The surface that the nanobody covered on this target, a DUF1311 domain-containing protein from Enterobacter, was mostly helical, with acidic and basic side chains lying close to nonpolar ones. The structures and outcomes described here were computed, not measured, so every effect on binding is at best a reasonable guess.

Target sequence: MKVIYQKIYTIIESRNVPDVAKNFELAQKSWLVSRENWCDVQGFMIGSPMYSVFRMDMNISRVDDLNDLLDQIQN

Starting nanobody: EVQLVESGGGLVQPGGSLRLSCAASGFTFSDYTMAWFRQAPGKEREFVAESFDEDRTHYGASVVGRFTMSRDDSKNTVYLQMNSLRAEDTAVYYCAAGDKWDDAFNDGYWGQGTLVTVSS

Modelled complex:
């Protein structure tokens, strides 16, 4: 996840768009909070505290989204 | 240098209370989920509690309702308040730090542990 994020961040910085770079950082920070809140809801509803498994599933999905963004902005 | 230093372990009677502390240094504390794990002799390491931030804490099933974890980002410190202690809580308690981006703590930082003994 971090490697893909850093590649995207570097491209955004190279385009001299500091407001977009700030929003990208805030979006990722907010997503991490949302991941934790969602994992809490899942843990409650399933009745099992499998938080690391829930985080892993969400991290895989986020990596796909970041790769899609990277592909869009490299082309 | 990264350091996690646990303190507050000791001998306590069943039904008693202890408060553990873990002082962290050498990394940006707000980038890490902090956790407590424990390991009893001859057993696998067991998840006790984790704190993503000052507002978000999760507990293992065996300790929920008895233990309270908190973190103070201004002091780079986490706490574990252990109440209603039982003999089965006897273990070495470890402080851990995992990057918030990660799903688990196996690639994170670990302290050396503090021994808690619950015995008559």
């Amino acid at each position: 996840m971090k490697v893909i994020y850093q590649k995207i961040y570097t491209i955004i910085e190279s385009r001299n768009v500091p407001d977009v770079a700030k929003n990208f950082e805030l979006a990722q920070k907010s997503w991490l909070v949302s991941r934790e809140n969602w994992c809490d809801v899942q843990g409650f509803m399933i009745g099992s505290p499998m938080y690391s498994v829930f985080r892993m599933d969400m991290n895989i999905s986020r990596v796909d989204d970041l790769n899609d963004l990277l592909d869009q902005i490299q082309n | 240098e990264v350091q996690l230093v646990e303190s507050g372990g000791g001998l306590v009677q069943p039904g008693g209370s202890l408060r553990l502390s873990c002082a962290a240094s050498g990394f940006t504390f707000s980038d890490y989920t902090m956790a407590w794990f424990r390991q009893a002799p001859g057993k696998e390491r067991e998840f006790v509690a984790e704190s993503f931030d000052e507002d978000r804490t999760h507990y293992g099933a065996s300790v929920v309702g008895r233990f309270t974890m908190s973190r103070d980002d201004s002091k780079n410190t986490v706490y574990l308040q252990m109440n209603s202690l039982r003999a089965e809580d006897t273990a070495v308690y470890y402080c851990a730090a995992g990057d918030k981006w990660d799903d688990a703590f196996n690639d994170g930082y670990w302290g050396q542990g503090t021994l808690v003994t619950v015995s008559s």

Residues are numbered sequentially along each chain, not by an antibody scheme. The nanobody's CDR2 faced the target's Leu32, Val33, Glu36, Asn37, Asp40 and Tyr51, while its CDR3 reached Met1, Lys2, Tyr5, Arg35, Met56 and Asn59. Both loops met the target's Arg55. Each trial mutated the best design so far and was judged against it.

The first trial changed Asp103 to Val in CDR3. The aspartate had packed against the target's Arg55 and Met56, with its backbone hydrogen-bonded to Arg55. The mutation was predicted to destabilize the complex. Valine kept only the packing on Arg55, perhaps because its branched side chain sat poorly in this spot.

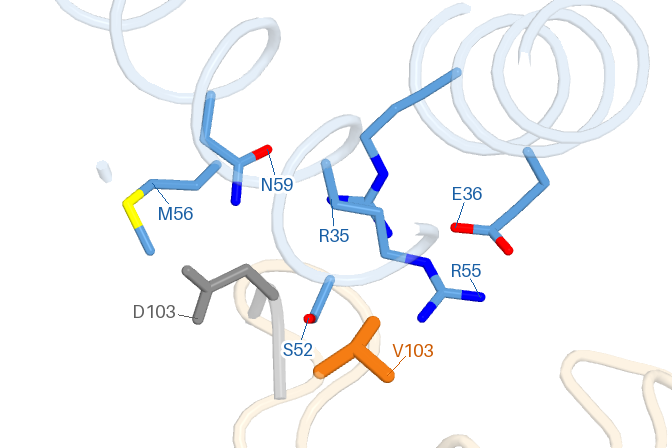
Asp103 to Val near the target's Arg55 and Met56, with the old side chain gray, the new one orange and target residues blue, as in all close-ups. Only one of the repeated predictions is pictured each time, with dashes for its possible hydrogen bonds; the text goes by what most predictions agree on, which may be fewer bonds.

Trial 2 combined Glu50 to Lys and Phe52 to Tyr, both in CDR2, with Asp103 to Val. Glu50 had formed a salt bridge with the target's Arg55, despite lying near the like-charged Glu36, and Phe52 had rested on Leu32, Val33 and Glu36. A large destabilization was predicted, and no reliable pose emerged. Lysine facing Arg55 may have turned attraction into repulsion, though the three effects could not be separated.

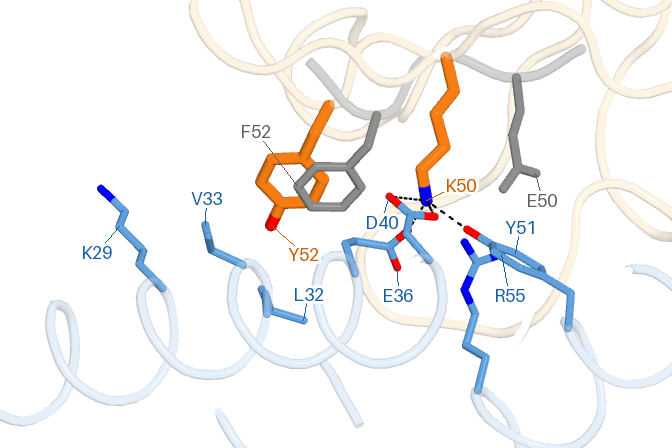
Phe52 to Tyr and Glu50 to Lys, with the target's Leu32, Val33, Glu36 and Arg55.

Trial 3 introduced His58 to Arg in CDR2, along with Trp101 to Met and Asp103 to Ser in CDR3. The histidine had lain against the target's Asp40 and Tyr51. The tryptophan had covered Met1, Lys2, Tyr5, Gln28 and Leu32, its backbone bonding to Arg35 and Asn59. Together the mutations were predicted to stabilize the complex, and all three were carried forward.

Arg58 formed salt bridges with the target's Glu36 and Asp40, hydrogen-bonded to the Glu36 backbone and packed on Tyr51, although it came close to the positive Arg55. Met101 retained the tryptophan's contacts except those with Gln28 and Arg35, Ser103 matched the aspartate's, and the nanobody's Asp99 now packed on its salt-bridge partner, Lys2. The new charge pairing was a plausible source of the gain, but this trial did not isolate it.

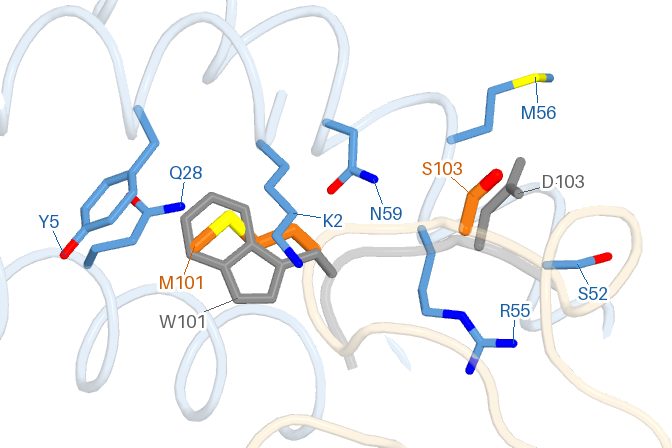
Trp101 to Met and Asp103 to Ser, with the target's Lys2, Tyr5, Arg55 and Met56.

In trial 4, Phe52 to Pro came with Arg56 to Phe in CDR2 and Asp102 to Lys in CDR3. Phe52 had covered the target's Leu32 and Val33, Arg56 had hydrogen-bonded to Asn37, and Asp102 had only grazed Arg35, Arg55 and Asn59. The set was predicted to destabilize the complex severely, leaving its arrangement uncertain. Lost aromatic packing, a lost hydrogen bond or a positive charge near the target's arginines could each have contributed.

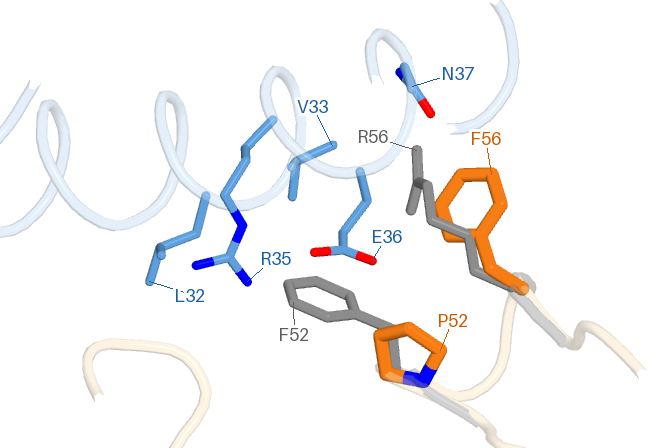
Phe52 to Pro and Arg56 to Phe, laid onto the earlier pose beside the target's Leu32, Val33 and Asn37.

Trial 5 tested Met101 to Leu alone. The methionine had touched the target's Met1, Lys2, Tyr5 and Leu32. Predicted stability fell sharply. Leucine kept Lys2, Leu32 and the backbone bond to Asn59, and picked up Gln28, but left Met1 and Tyr5. Both tryptophan and methionine had reached those residues, which suggested that length mattered as well as hydrophobicity.

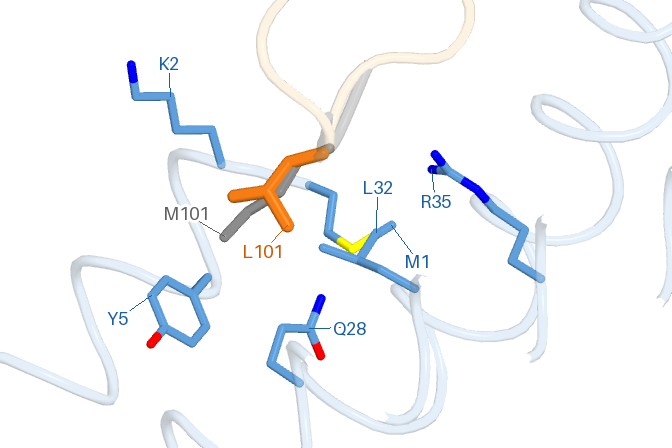
Met101 to Leu, with the target's Met1, Lys2, Tyr5, Gln28 and Leu32.

Trial 6 changed Lys100 to Asp, at a CDR3 residue whose contact had been a backbone hydrogen bond to the target's Arg35. The mutation was predicted to be strongly destabilizing, and the nanobody could not be placed with confidence. A backbone contact did not explain such sensitivity; the lysine may have helped shape a loop already rich in aspartates.

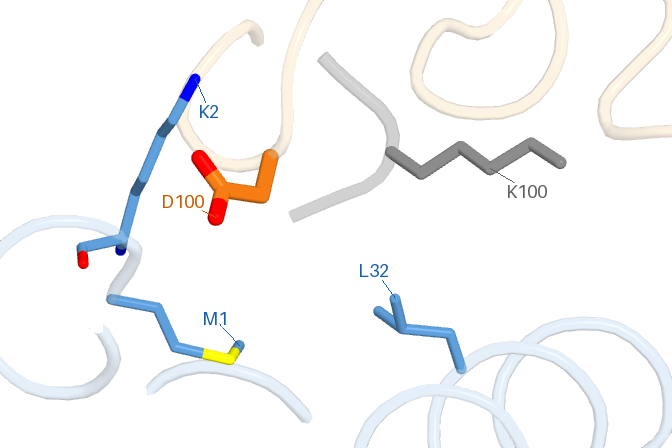
Lys100 to Asp, laid onto the earlier pose near the target's Met1, Lys2 and Leu32.

With Ser103 to Gly, trial 7 removed the side chain that had rested on the target's Arg55 and Met56. The complex was predicted to be less stable. Glycine kept the backbone bond to Arg55 but none of the packing, and the nanobody's Phe52 slipped off Leu32 and Val33. New backbone bonds from Met101 to Arg35 and from Asp102 to Asn59 apparently did not compensate. Like valine, glycine had lost touch with Met56.

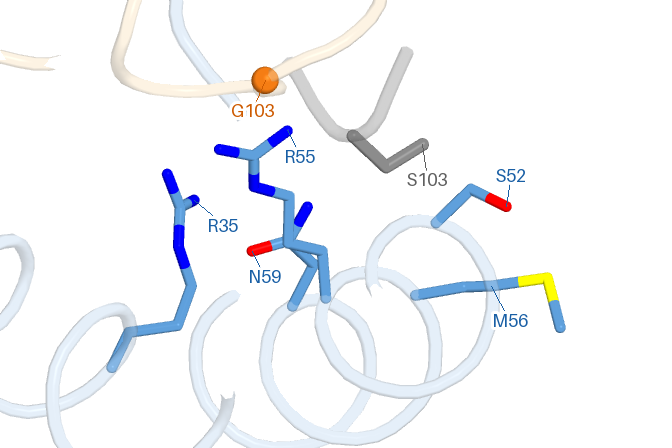
Ser103 to Gly, with the target's Arg55, Met56 and Asn59.

Trial 8 made the mutations Phe52 to Asn, Arg56 to Leu and Asp102 to Ser, replacing the ring on the target's Leu32 and Val33, the hydrogen bond donor to Asn37 and a marginal contact near Arg35. The prediction was a much less stable complex with no dependable pose. Polar asparagine would be a poor cover for nonpolar side chains, and leucine's side chain cannot hydrogen-bond, but neither could be singled out.

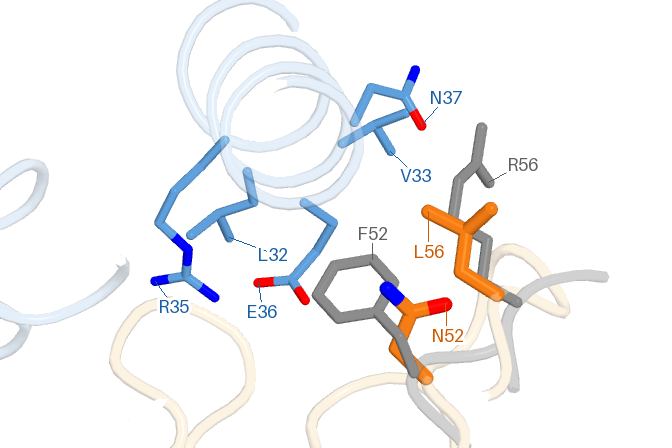
Phe52 to Asn and Arg56 to Leu, laid onto the earlier pose beside the target's Leu32, Val33 and Asn37.

Trial 9 changed Arg58 to Phe, where the arginine had bridged the target's Glu36 and Asp40 and leaned on Tyr51. This was predicted to destabilize the complex greatly. The ring merely packed on Asp40, and in CDR3 Met101 lost its bond to Asn59, while Ser103 lost its bond to Arg55 and its contact with Met56. The acidic pair evidently favored a positive partner.

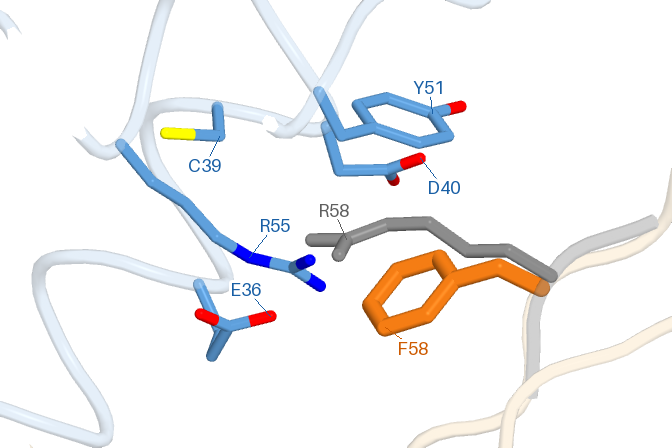
Arg58 to Phe, with the target's Glu36, Asp40 and Tyr51.

Lys100 to Tyr, in trial 10, replaced the residue whose backbone had bonded to the target's Arg35. A steep loss of stability was predicted. Tyrosine preserved that bond and packed on Leu32, and the nanobody's Arg56 gained contacts with Glu36 and Asp40, but Phe52 left Leu32 and Val33, and Met101 left Met1. The ring may have disturbed its neighbors' packing; like aspartate, it also lacked lysine's positive charge and flexibility.

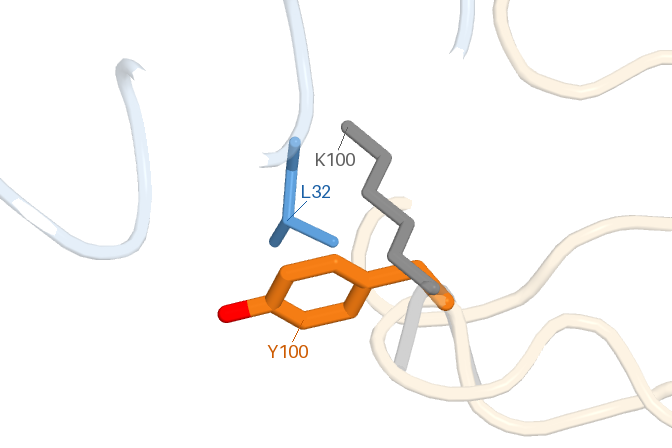
Lys100 to Tyr, with the target's Leu32.

Trial 11 joined Glu50 to Lys, Arg58 to Val and Met101 to Gln. The old residues had paired with the target's Arg55, bridged Glu36 and Asp40, and covered the patch around Tyr5, respectively. The combination was predicted to be highly destabilizing and gave no trustworthy pose. Giving up these salt bridges while making position 101 polar probably removed too much at once.

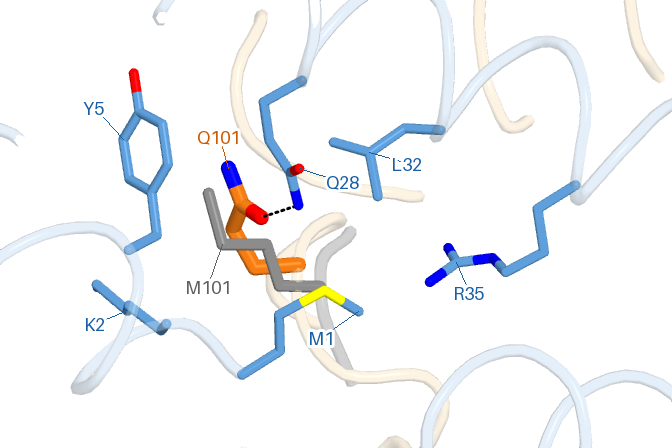
Met101 to Gln, with the target's Met1, Lys2, Tyr5 and Leu32.

Trial 12 moved to CDR1 with Tyr32 to Ile, at a residue that had only brushed the target's Lys2. The modelled complex was destabilized. Isoleucine made no steady contact with the target, and the nanobody's Phe52 came away from Leu32 and Val33, although Arg56 gained a salt bridge to Asp40. The effect seemed indirect, possibly because the tyrosine supported the neighboring loops.

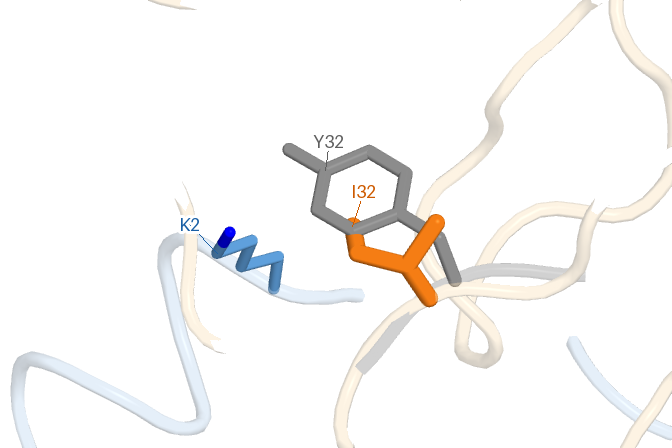
Tyr32 to Ile, with the target's Lys2.

Trial 13 brought together Phe52 to Leu, Arg56 to Pro and, in CDR3, Phe105 to Tyr. Phe52 had packed on the target's Leu32, Val33 and Glu36, Arg56 had bonded to Asn37, and Phe105 had just reached Arg55. A major destabilization was predicted, with the binding geometry unresolved. Proline may have distorted CDR2, so the trial left open whether leucine alone could serve at position 52.

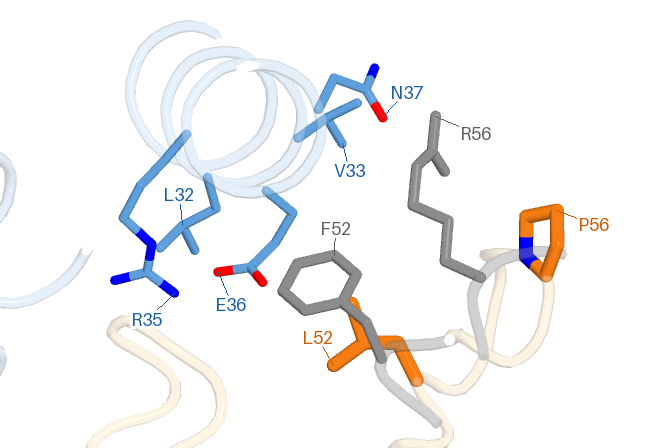
Phe52 to Leu and Arg56 to Pro, with the target's Leu32, Val33 and Asn37.

In trial 14, Glu50 to Lys accompanied Lys100 to Thr and Ser103 to Thr. Glu50 and Ser103 had both engaged the target's Arg55, and Lys100 had bonded to Arg35. The variant was predicted to form a far less stable complex and had no convincing pose. Charge reversal beside Arg55 was a suspect, as was threonine's valine-like branching at position 103, but the blame could not be divided.

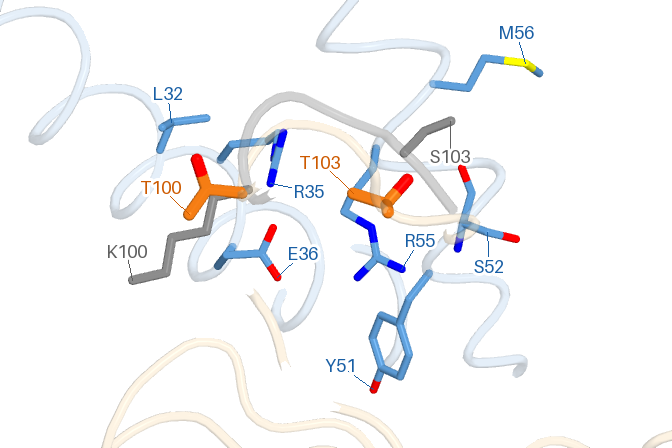
Ser103 to Thr and Lys100 to Thr, laid onto the earlier pose near the target's Arg35, Arg55 and Met56.

Trial 15, Ser103 to Asp, restored the original residue where serine had contacted the target's Arg55 and Met56. Predicted stability was essentially unchanged, and serine was retained. Aspartate made the same contacts, so either small polar residue seemed to fit. This implied that the gain in trial 3 had come from position 58, position 101 or both.

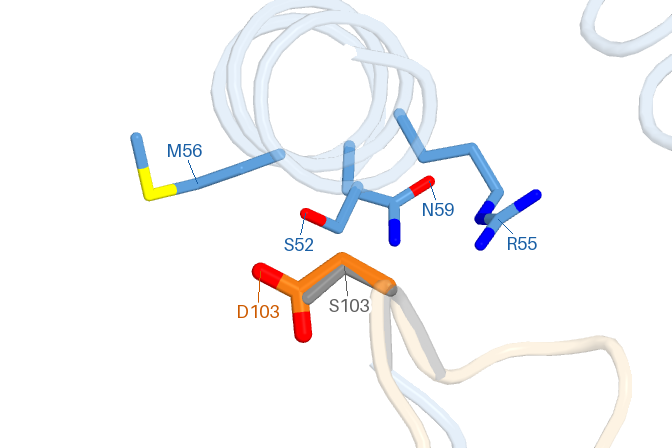
Ser103 to Asp, with the target's Arg55 and Met56.

Trial 16 changed Arg58 to Lys. The arginine had paired with the target's Glu36 and Asp40 and packed on Tyr51, close to the like charge of Arg55. The mutation was predicted to stabilize the complex and joined the best design so far. Lysine kept the salt bridges, the bond to the Glu36 backbone and the Tyr51 contact, added packing on Asp40, and no longer crowded Arg55. The nanobody's framework also settled in, with Phe47 on Tyr51 and Ala61 on Pro49. The compact amino group probably served the acidic pair with less repulsion than arginine's broad tip.

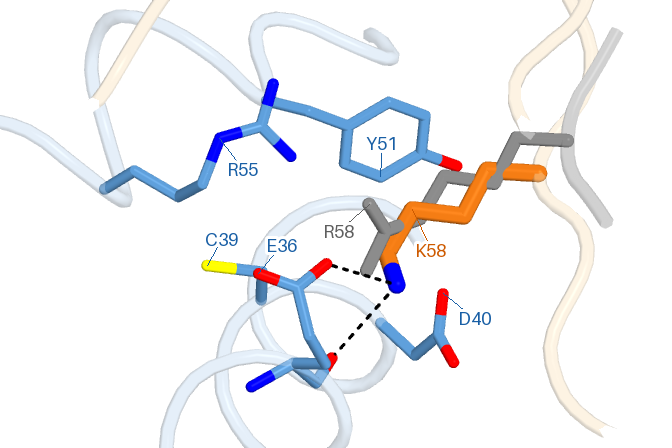
Arg58 to Lys, with the target's Glu36, Asp40, Tyr51 and Arg55.

Trial 17 tested Glu50 to Phe, replacing the carboxylate that had paired with the target's Arg55 near Glu36. The complex was predicted to be greatly destabilized. The ring scarcely reached either residue and the pose shifted: the nanobody's Lys58 lost its bonds to Glu36, and Phe47 moved from Tyr51 to Ile46. The salt bridge to Arg55 appeared to be worth more than relief from the nearby negative charge.

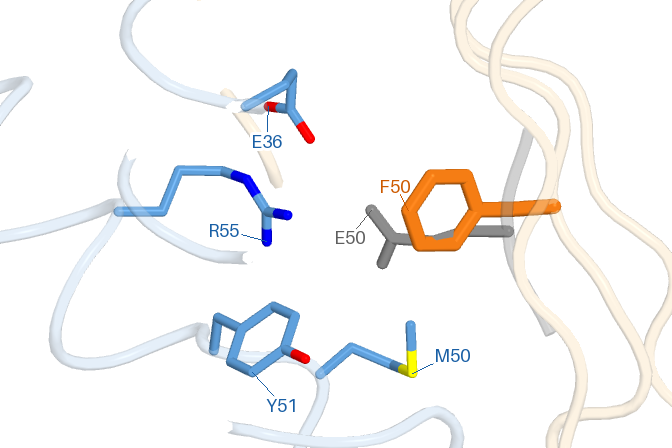
Glu50 to Phe, with the target's Glu36, Tyr51 and Arg55.

Trial 18 combined Arg56 to Asn, Lys58 to Arg and, in CDR3, Ala104 to Asn. In this design Arg56 had touched the target's Val33 and Asn37, Lys58 had bridged Glu36 and Asp40, and Ala104 had skimmed Ser52. The predicted destabilization was large. Asn56 bonded to Asp40 instead, Arg58 again approached Arg55, and Asn104 found no steady partner. The framework contacts with Tyr51 and Pro49 vanished, as did the bond from Met101 to Asn59. Undoing trial 16 probably explained only part of the loss.

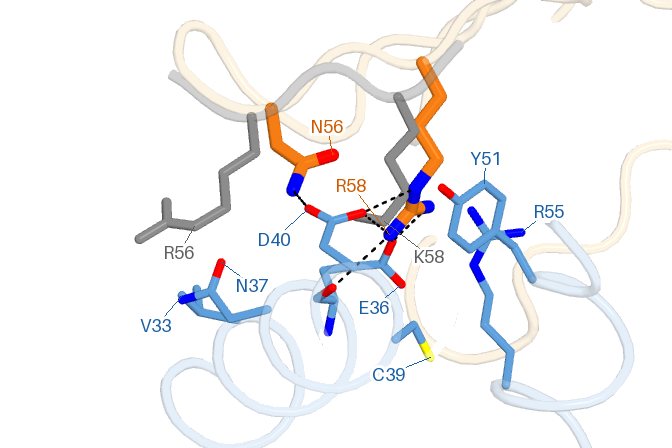
Lys58 to Arg and Arg56 to Asn, with the target's Val33, Glu36, Asn37, Asp40 and Arg55.

Trial 19 changed Ala104 to Ser, at the fringe of the interface by the target's Ser52. The mutation was predicted neither to stabilize nor to destabilize the complex appreciably, and alanine stayed. Serine touched Ser52 just as lightly, so its hydroxyl seemed to add nothing.

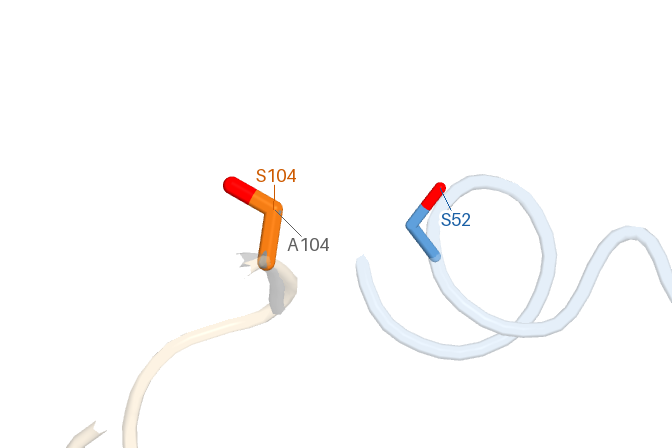
Ala104 to Ser, with the target's Ser52.

The best design overall came from trial 16 and carried His58 to Lys, Trp101 to Met and Asp103 to Ser. It was predicted to form a much more stable complex than the starting nanobody, with a confidently modelled interface.

Final nanobody: EVQLVESGGGLVQPGGSLRLSCAASGFTFSDYTMAWFRQAPGKEREFVAESFDEDRTKYGASVVGRFTMSRDDSKNTVYLQMNSLRAEDTAVYYCAAGDKMDSAFNDGYWGQGTLVTVSS

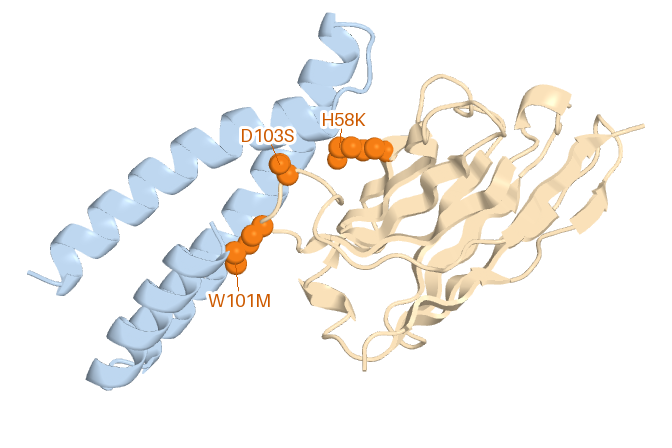
The whole final complex, with the target pale blue, the nanobody pale orange and the side chains that differ from the start as orange spheres.

For this target, the predictions favored complementary charges placed precisely: a positive residue at nanobody position 58, preferably lysine, for the target's Glu36 and Asp40, and glutamate at 50 for Arg55. They favored a long nonpolar side chain such as methionine at 101, reaching Met1 and Tyr5, and serine or aspartate at 103, against Arg55 and Met56. The nanobody's Lys100 and Tyr32 were best left in place despite their modest contacts. Phe52 on the target's Leu32 and Val33, Arg56 on Asn37 and Asp99 on Lys2 also carried the modelled interface, though none was mutated alone. The predictions disfavored phenylalanine at 50 or 58, leucine at 101, valine or glycine at 103, and new contacts gained at the expense of the packing on Leu32 and Val33.